Engineer: The target is a DUF305 domain-containing protein from Actinoalloteichus, possibly just one domain: MTTRFPLRLVLTSAAAAVGLALTGCSDGGQDTGSGTTGGDTAPNAADIEFARDMVPHQRQALEMAELAPEHTENAEIQELADRIEGTQRPELDQLTSWLEEWDEEVPEDGAGGDGSTSPSASAVPPHGLLSEDELGRLAEAEGDEFDQLWLSMMLINHQGGVDLAQTVLDEGESPEVAELAERVLNTQQAEIDEMQTLLPQG

The starting design is a 71-residue minibinder: ISDYFVDFFEDYFNDRLRAYLESDDDEDAEELYLAISRALRQLERVLRGNGTDSQRRRLERWKREFEAAVQ

The two are predicted to dock like this:
């Protein structure tokens, strides 16, 4: 009989109420510039999970977008890749800033997730991310083969992002996270639709 | 739709289905289930507009394989 220990039962927050020590080091760090950020509702677990899971999704999209200028001459793919980079880089910065503000660990580059252990070569990356082998295939492809791989892989990436955004819209409590998630949902859904129009052209 | 595009989805599906069947961690299995489900939905949407009958039959076969595996 195996004991199952779902970590959900560790809800008793023994923590927190130790905010008594007001002899802080530097009070100059008060965020006078960001009015109500985090003041209305603290992030819940879904808000934190969204930011943590979305970071590697955005990093993969940026990695794939950055390959396009040197691997294809398809102007439509190059233009879409440029828009993806221009949109998702600021989003990645925002997600990272929230994790730091919340005192949460920011996922490492190239890990593709929360893996503290080294990835096995045959292991599937978590959260529906693409594998390093799959990204390597893209990085070695050129021309029409690049275009087909790029569209298939970016479609998979964007559907993952849409699903993450929908989950936090349903389960999160932070208004600022919800605002970003709505933008992600709308923008990435429109980009999914655009990518589908690019497929028939080869 | 190019068979090369569909072949990538086949590789993606097969790799993740194998990992799903070999998984003994509930969280990993759930993530693999979701990844496979997303890929099949995405391919179905693409093929509905521009798929050949052969490509659609490949997708339906993969959907049946997935349904059998999750029971």
């Amino acid at each position: 009989m195996t004991t199952r220990f779902p970590l959900r039962l560790v809800l008793t927050s023994a923590a927190a109420a130790v905010g008594l020590a007001l002899t802080g080091c530097s009070d100059g760090g008060q965020d006078t510039g960001s009015g109500t950020t985090g003041g209305d509702t603290a992030p819940n677990a879904a808000d934190i999970e969204f930011a943590r899971d979305m970071v590697p999704h955005q990093r993969q999209a940026l990695e794939m977008a950055e390959l396009a200028p040197e691997h294809t001459e398809n102007a439509e793919i190059q233009e879409l890749a440029d828009r993806i980079e221009g949109t998702q880089r600021p989003e990645l910065d925002q997600l990272t800033s929230w994790l730091e503000e919340w005192d949460e660990e920011v996922p490492e580059d190239g890990a593709g997730g929360d893996g503290s252990t080294s990835p096995s070569a045959s292991a599937v990356p978590p959260h529906g991310l693409l594998s390093e082998d799959e990204l390597g295939r893209l990085a070695e492809a050129e021309g029409d083969e690049f275009d087909q791989l790029w569209l298939s892989m970016m479609l998979i990436n964007h559907q993952g992002g849409v699903d993450l955004a929908q989950t936090v819209l349903d389960e999160g409590e932070s208004p600022e996270v919800a605002e970003l998630a709505e933008r992600v949902l709308n923008t990435q859904q429109a980009e999914i639709d655009e990518m589908q129009t690019l497929l028939p052209q080869g | 739709i190019s068979d090369y595009f569909v072949d990538f989805f086949e590789d993606y599906f097969n790799d993740r289905l194998r990992a799903y069947l070999e998984s003994d961690d509930d969280e990993d299995a759930e993530e693999l289930y979701l990844a496979i489900s997303r890929a099949l939905r995405q391919l179905e949407r693409v093929l509905r507009g521009n798929g050949t009958d052969s490509q659609r039959r490949r997708l339906e076969r993969w959907k049946r394989e997935f349904e059998a595996a999750v029971q």

How does it sit?

Analyst: Binder helix 1 lays Y4, F5, F8, F9 and Y12 across a largely hydrophobic target patch including L149, S152, L155 and I156. Binder D11 and R16 form salt bridges with target R137 and E134, while helix 2 runs past target H127, D163 and Q196. All structures and binding outcomes here are computed, not measured.

Engineer: What does F8Q/D15N/V46F do?

Analyst: The modelled interface deteriorates sharply. Binder F8 nestles among target E134, L149, S152, M153 and I156, whereas polar Q8 only grazes E134. N15 removes a like charge near E134, and F46 leaves target Q196 and L199 for L155, I156 and Q159 in a different pose. Lost hydrophobic packing is a plausible cause, though no mutation is isolated.

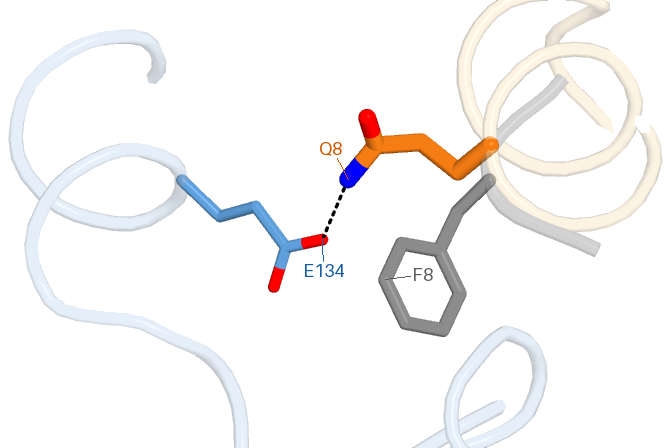
F8Q near target E134, with the old binder overlaid on the new pose (old side chain gray, new orange, target blue). Here and below, any dashes link polar atoms that lie close in one sampled model; a bond that most other predictions lack is treated as absent in the text.

Engineer: And F5Y alone?

Analyst: Predicted binding is greatly reduced. Binder F5 touches target L151, S152, L155 and L199, but Y5 keeps only S152 and L199. The leucine-lined site probably accommodates the added hydroxyl poorly.

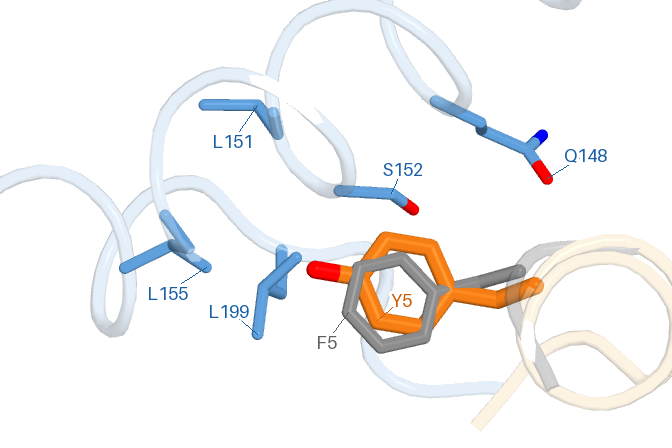
F5Y among target L151, S152, L155 and L199.

Engineer: How about F8T/Y12F/Q42L?

Analyst: It ranks far lower, and the pose shifts. T8 trades the ring's broad packing for a hydrogen bond to target E134. F12 loses the tyrosine's bond to the target G128 backbone and moves from I156 to P125, while position 42 moves from target L155 to Q159. I suspect the polar residue at position 8 again.

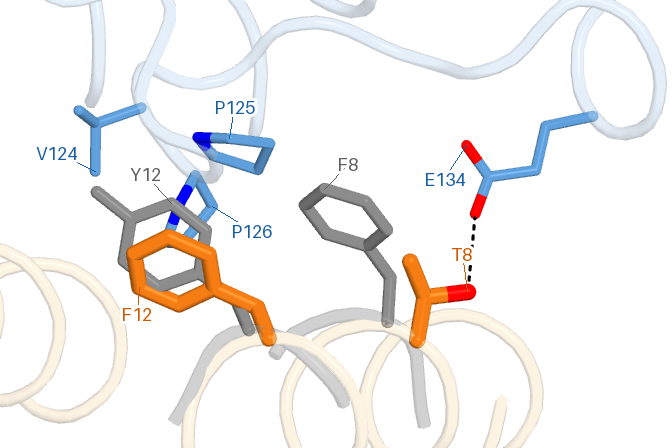
F8T and Y12F near target P125 and E134, with the old binder overlaid on the new pose.

Engineer: What about F9S/Y12M/R16L?

Analyst: This mutant underperforms badly in silico. S9 gives up target S152 and I156, M12 merely brushes E134, and L16 keeps V124 but loses the E134 salt bridge and the L129 backbone bond. Packing and polar anchors vanish together as the pose shifts, so their effects cannot be separated.

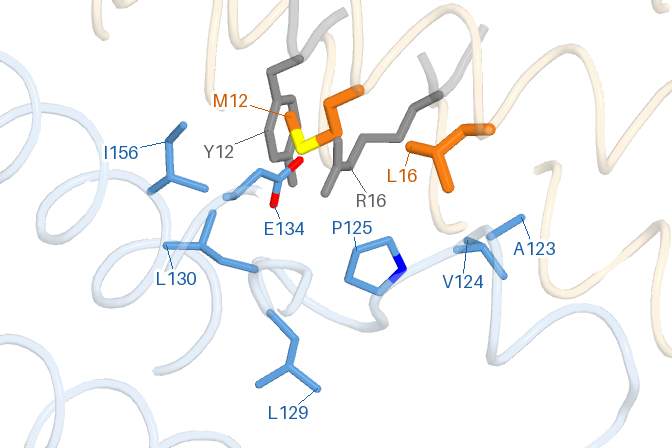
R16L and Y12M near target V124, L129, E134 and I156.

Engineer: And Q42L by itself?

Analyst: The modelled interface improves, making this the incumbent. Leucine surrenders a hydrogen bond to the target L155 backbone but rests against both L155 and I156, which likely suit a nonpolar partner. Binder S2 also gains hydrogen bonds to target Q148 and P200.

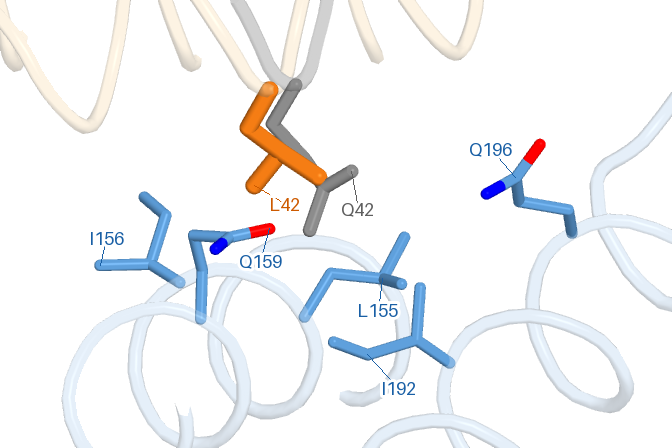
Q42L beside target L155 and I156.

Engineer: On that background, F5V/Y12I/Y20D?

Analyst: It is far inferior by the score. In a shifted pose, V5 abandons target S152, L155 and L199 for Q148 and L149, and I12 leaves I156 for E134. Position 20 has no stable contact either way. The shorter, branched side chains may fail to fill the space the rings occupy.

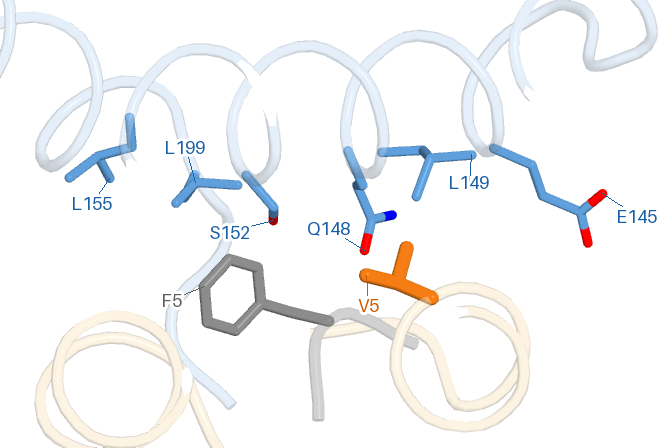
F5V near target Q148, L149, L155 and L199.

Engineer: What happens with Y4A/Y12I/R16K?

Analyst: Predicted binding falls steeply, and the mutant cannot be placed reliably. The incumbent's Y4 hydrogen-bonds to target E145 and lies against Q148 and L149, Y12 covers I156, and R16 ties down L129 and E134. Lysine keeps the charge but offers fewer hydrogen-bond donors, though any of these mutations could be responsible.

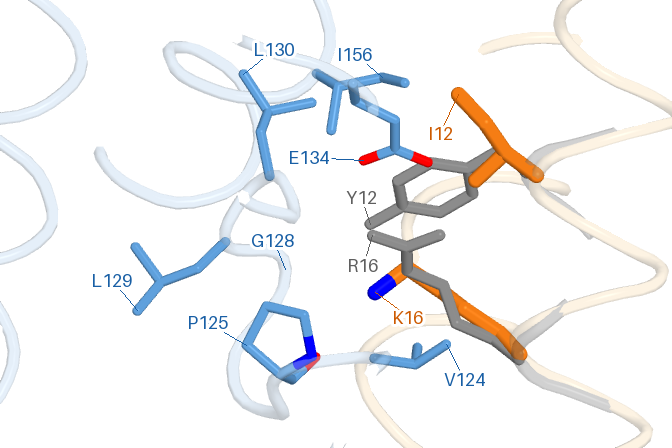
R16K and Y12I overlaid on the earlier pose, near target L129, E134 and I156.

Engineer: And D26P/R38M/N50K?

Analyst: It ranks higher and becomes the incumbent. Binder P26 gains contact with the target's own F5. M38 forfeits the salt bridge to target D163 but lies against H127, G128, I156 and Q159. K50 hydrogen-bonds to the target Q196 and L199 backbones, where asparagine hardly reaches the surface. Added packing and lysine's reach may both help.

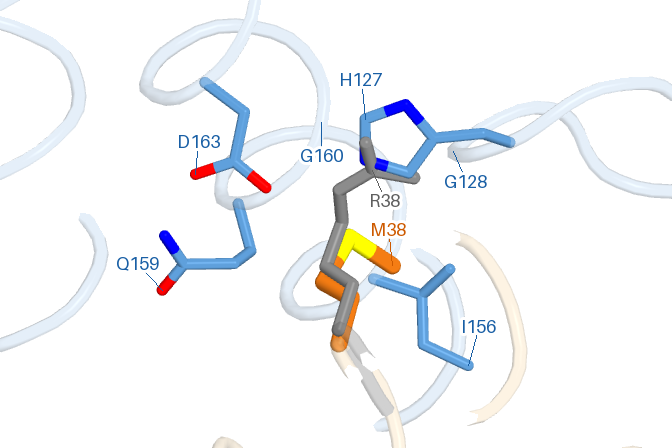
R38M near target H127, G128, I156, Q159 and D163.

Engineer: How does F8V/Y12F/R45Q fare?

Analyst: Predicted binding is essentially unchanged, so the incumbent stays. V8 keeps target L149 and S152 while losing E134 and M153. F12 adds target L130 to I156, and position 45 remains marginal. Position 8 apparently can shrink if it stays nonpolar, although F12 may be compensating.

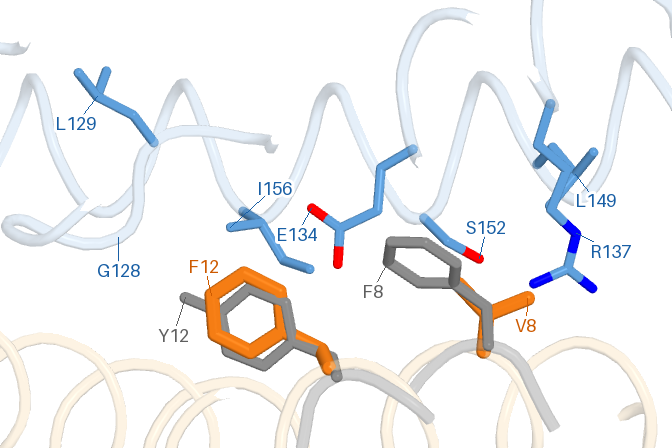
F8V and Y12F near target L149, S152 and I156.

Engineer: And F8V/D11A/L42K?

Analyst: The modelled interface deteriorates severely, with no dependable placement. A11 cannot form the salt bridge to target R137, and K42 puts a charge where leucine meets target L155 and I156. Since the previous mutant tolerates F8V, these two are likelier culprits, though V8 now lacks F12.

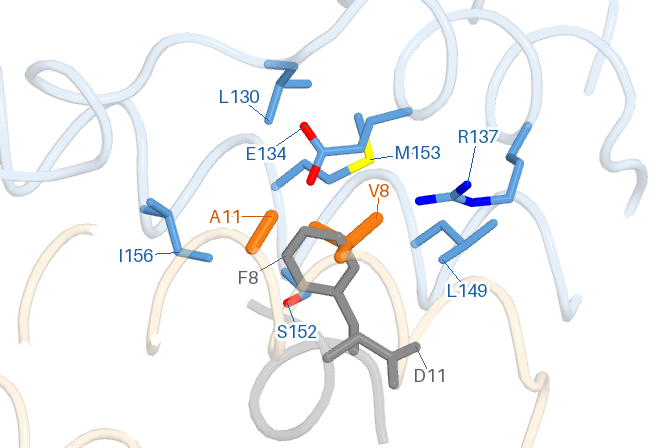
F8V and D11A near target R137, L149 and S152.

Engineer: What of I1V/R45Q/V46I?

Analyst: It outperforms the incumbent in silico and replaces it. V1 keeps target L199 and the backbone bond to P200, Q45 skims Q196, and I46 meets Q196 as valine does. Binder S2 regains its bond to target Q148, but other contacts disappear, so the contacts do not clearly explain the gain.

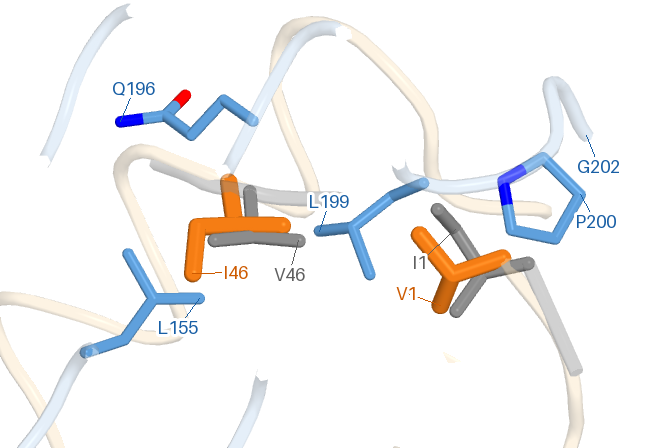
I1V and V46I near target Q196, L199 and P200.

Engineer: What does G49F do?

Analyst: It ranks about level and is not kept. Glycine scarcely touches target Q201; F49 hydrogen-bonds to it through the binder backbone, so the ring itself seems to add little.

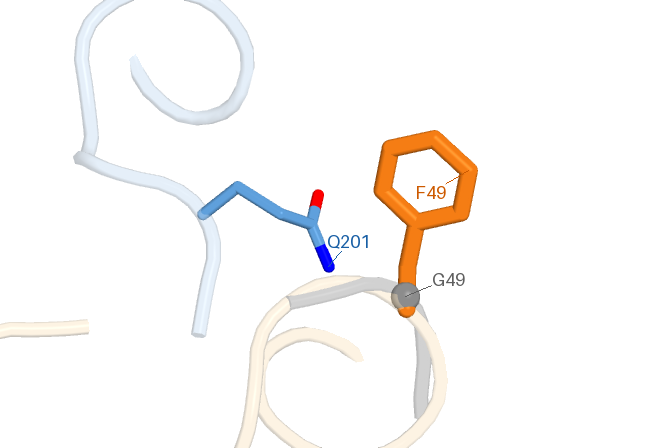
G49F beside target Q201.

Engineer: And E27R?

Analyst: Predicted binding holds steady. Neither side chain engages the target consistently, which probably explains why reversing the charge matters so little.

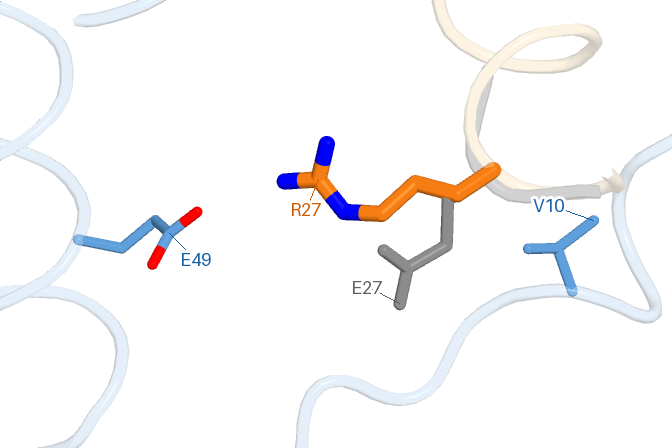
E27R with target V10 and E49.

Engineer: E27D instead?

Analyst: The mutant is comparable by the score. The shorter acid also finds no lasting partner, and E27 stays.

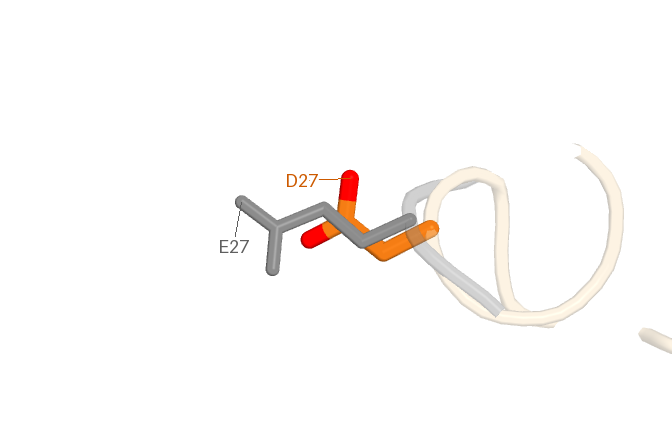
E27D, with no target residue close enough to draw.

Engineer: And D24K/D28H/L34F?

Analyst: The modelled interface neither improves nor deteriorates appreciably. Position 24 stays clear of the target, H28 newly grazes target V124, and F34 touches target H127 as leucine does. These positions seem peripheral, and the incumbent remains.

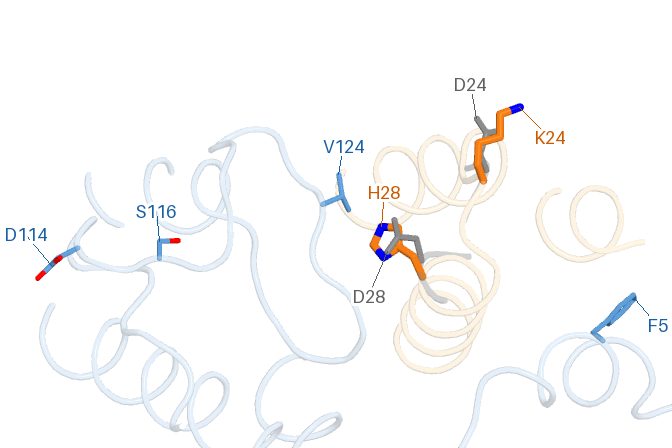
D28H and D24K with target F5, D114, S116 and V124.

Engineer: Which design is best overall?

Analyst: The one carrying I1V/D26P/R38M/Q42L/R45Q/V46I/N50K, which ranks far higher than the start and has a confidently predicted interface: VSDYFVDFFEDYFNDRLRAYLESDDPEDAEELYLAISMALRLLEQILRGKGTDSQRRRLERWKREFEAAVQ

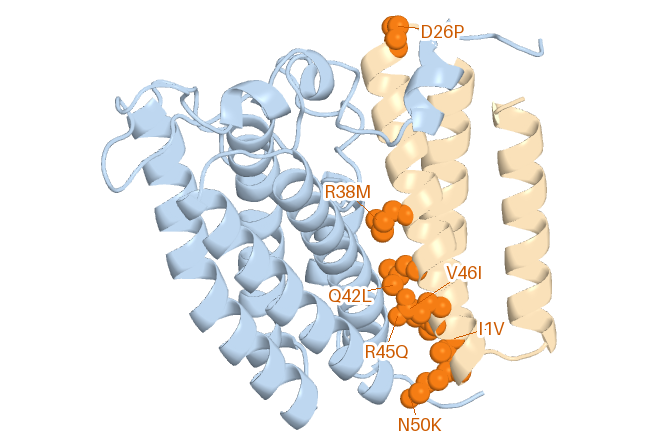
The final complex, target pale blue and binder pale orange, with side chains that differ from the start as orange spheres.

Engineer: So what does this target want from a binder?

Analyst: The predictions favor a hydrophobic helix face over target L149, S152, L155 and I156. That means phenylalanine at binder position 5, a nonpolar residue at 8, and probably aromatics at 4, 9 and 12. On helix 2, they favor leucine at 42, the only gain traced to a single mutation. M38 beside target I156 and K50 reaching the target backbone help as part of a group.

At the edges, the favored designs keep binder D11 and R16 paired with target R137 and E134, though neither is tested alone. Avoid a hydroxyl at position 5 and, less certainly, polar residues at 8 or 9, nonaromatic ones at 12, and a charge at 42. Changes at 24, 27, 28, 34 and 49 make little predicted difference.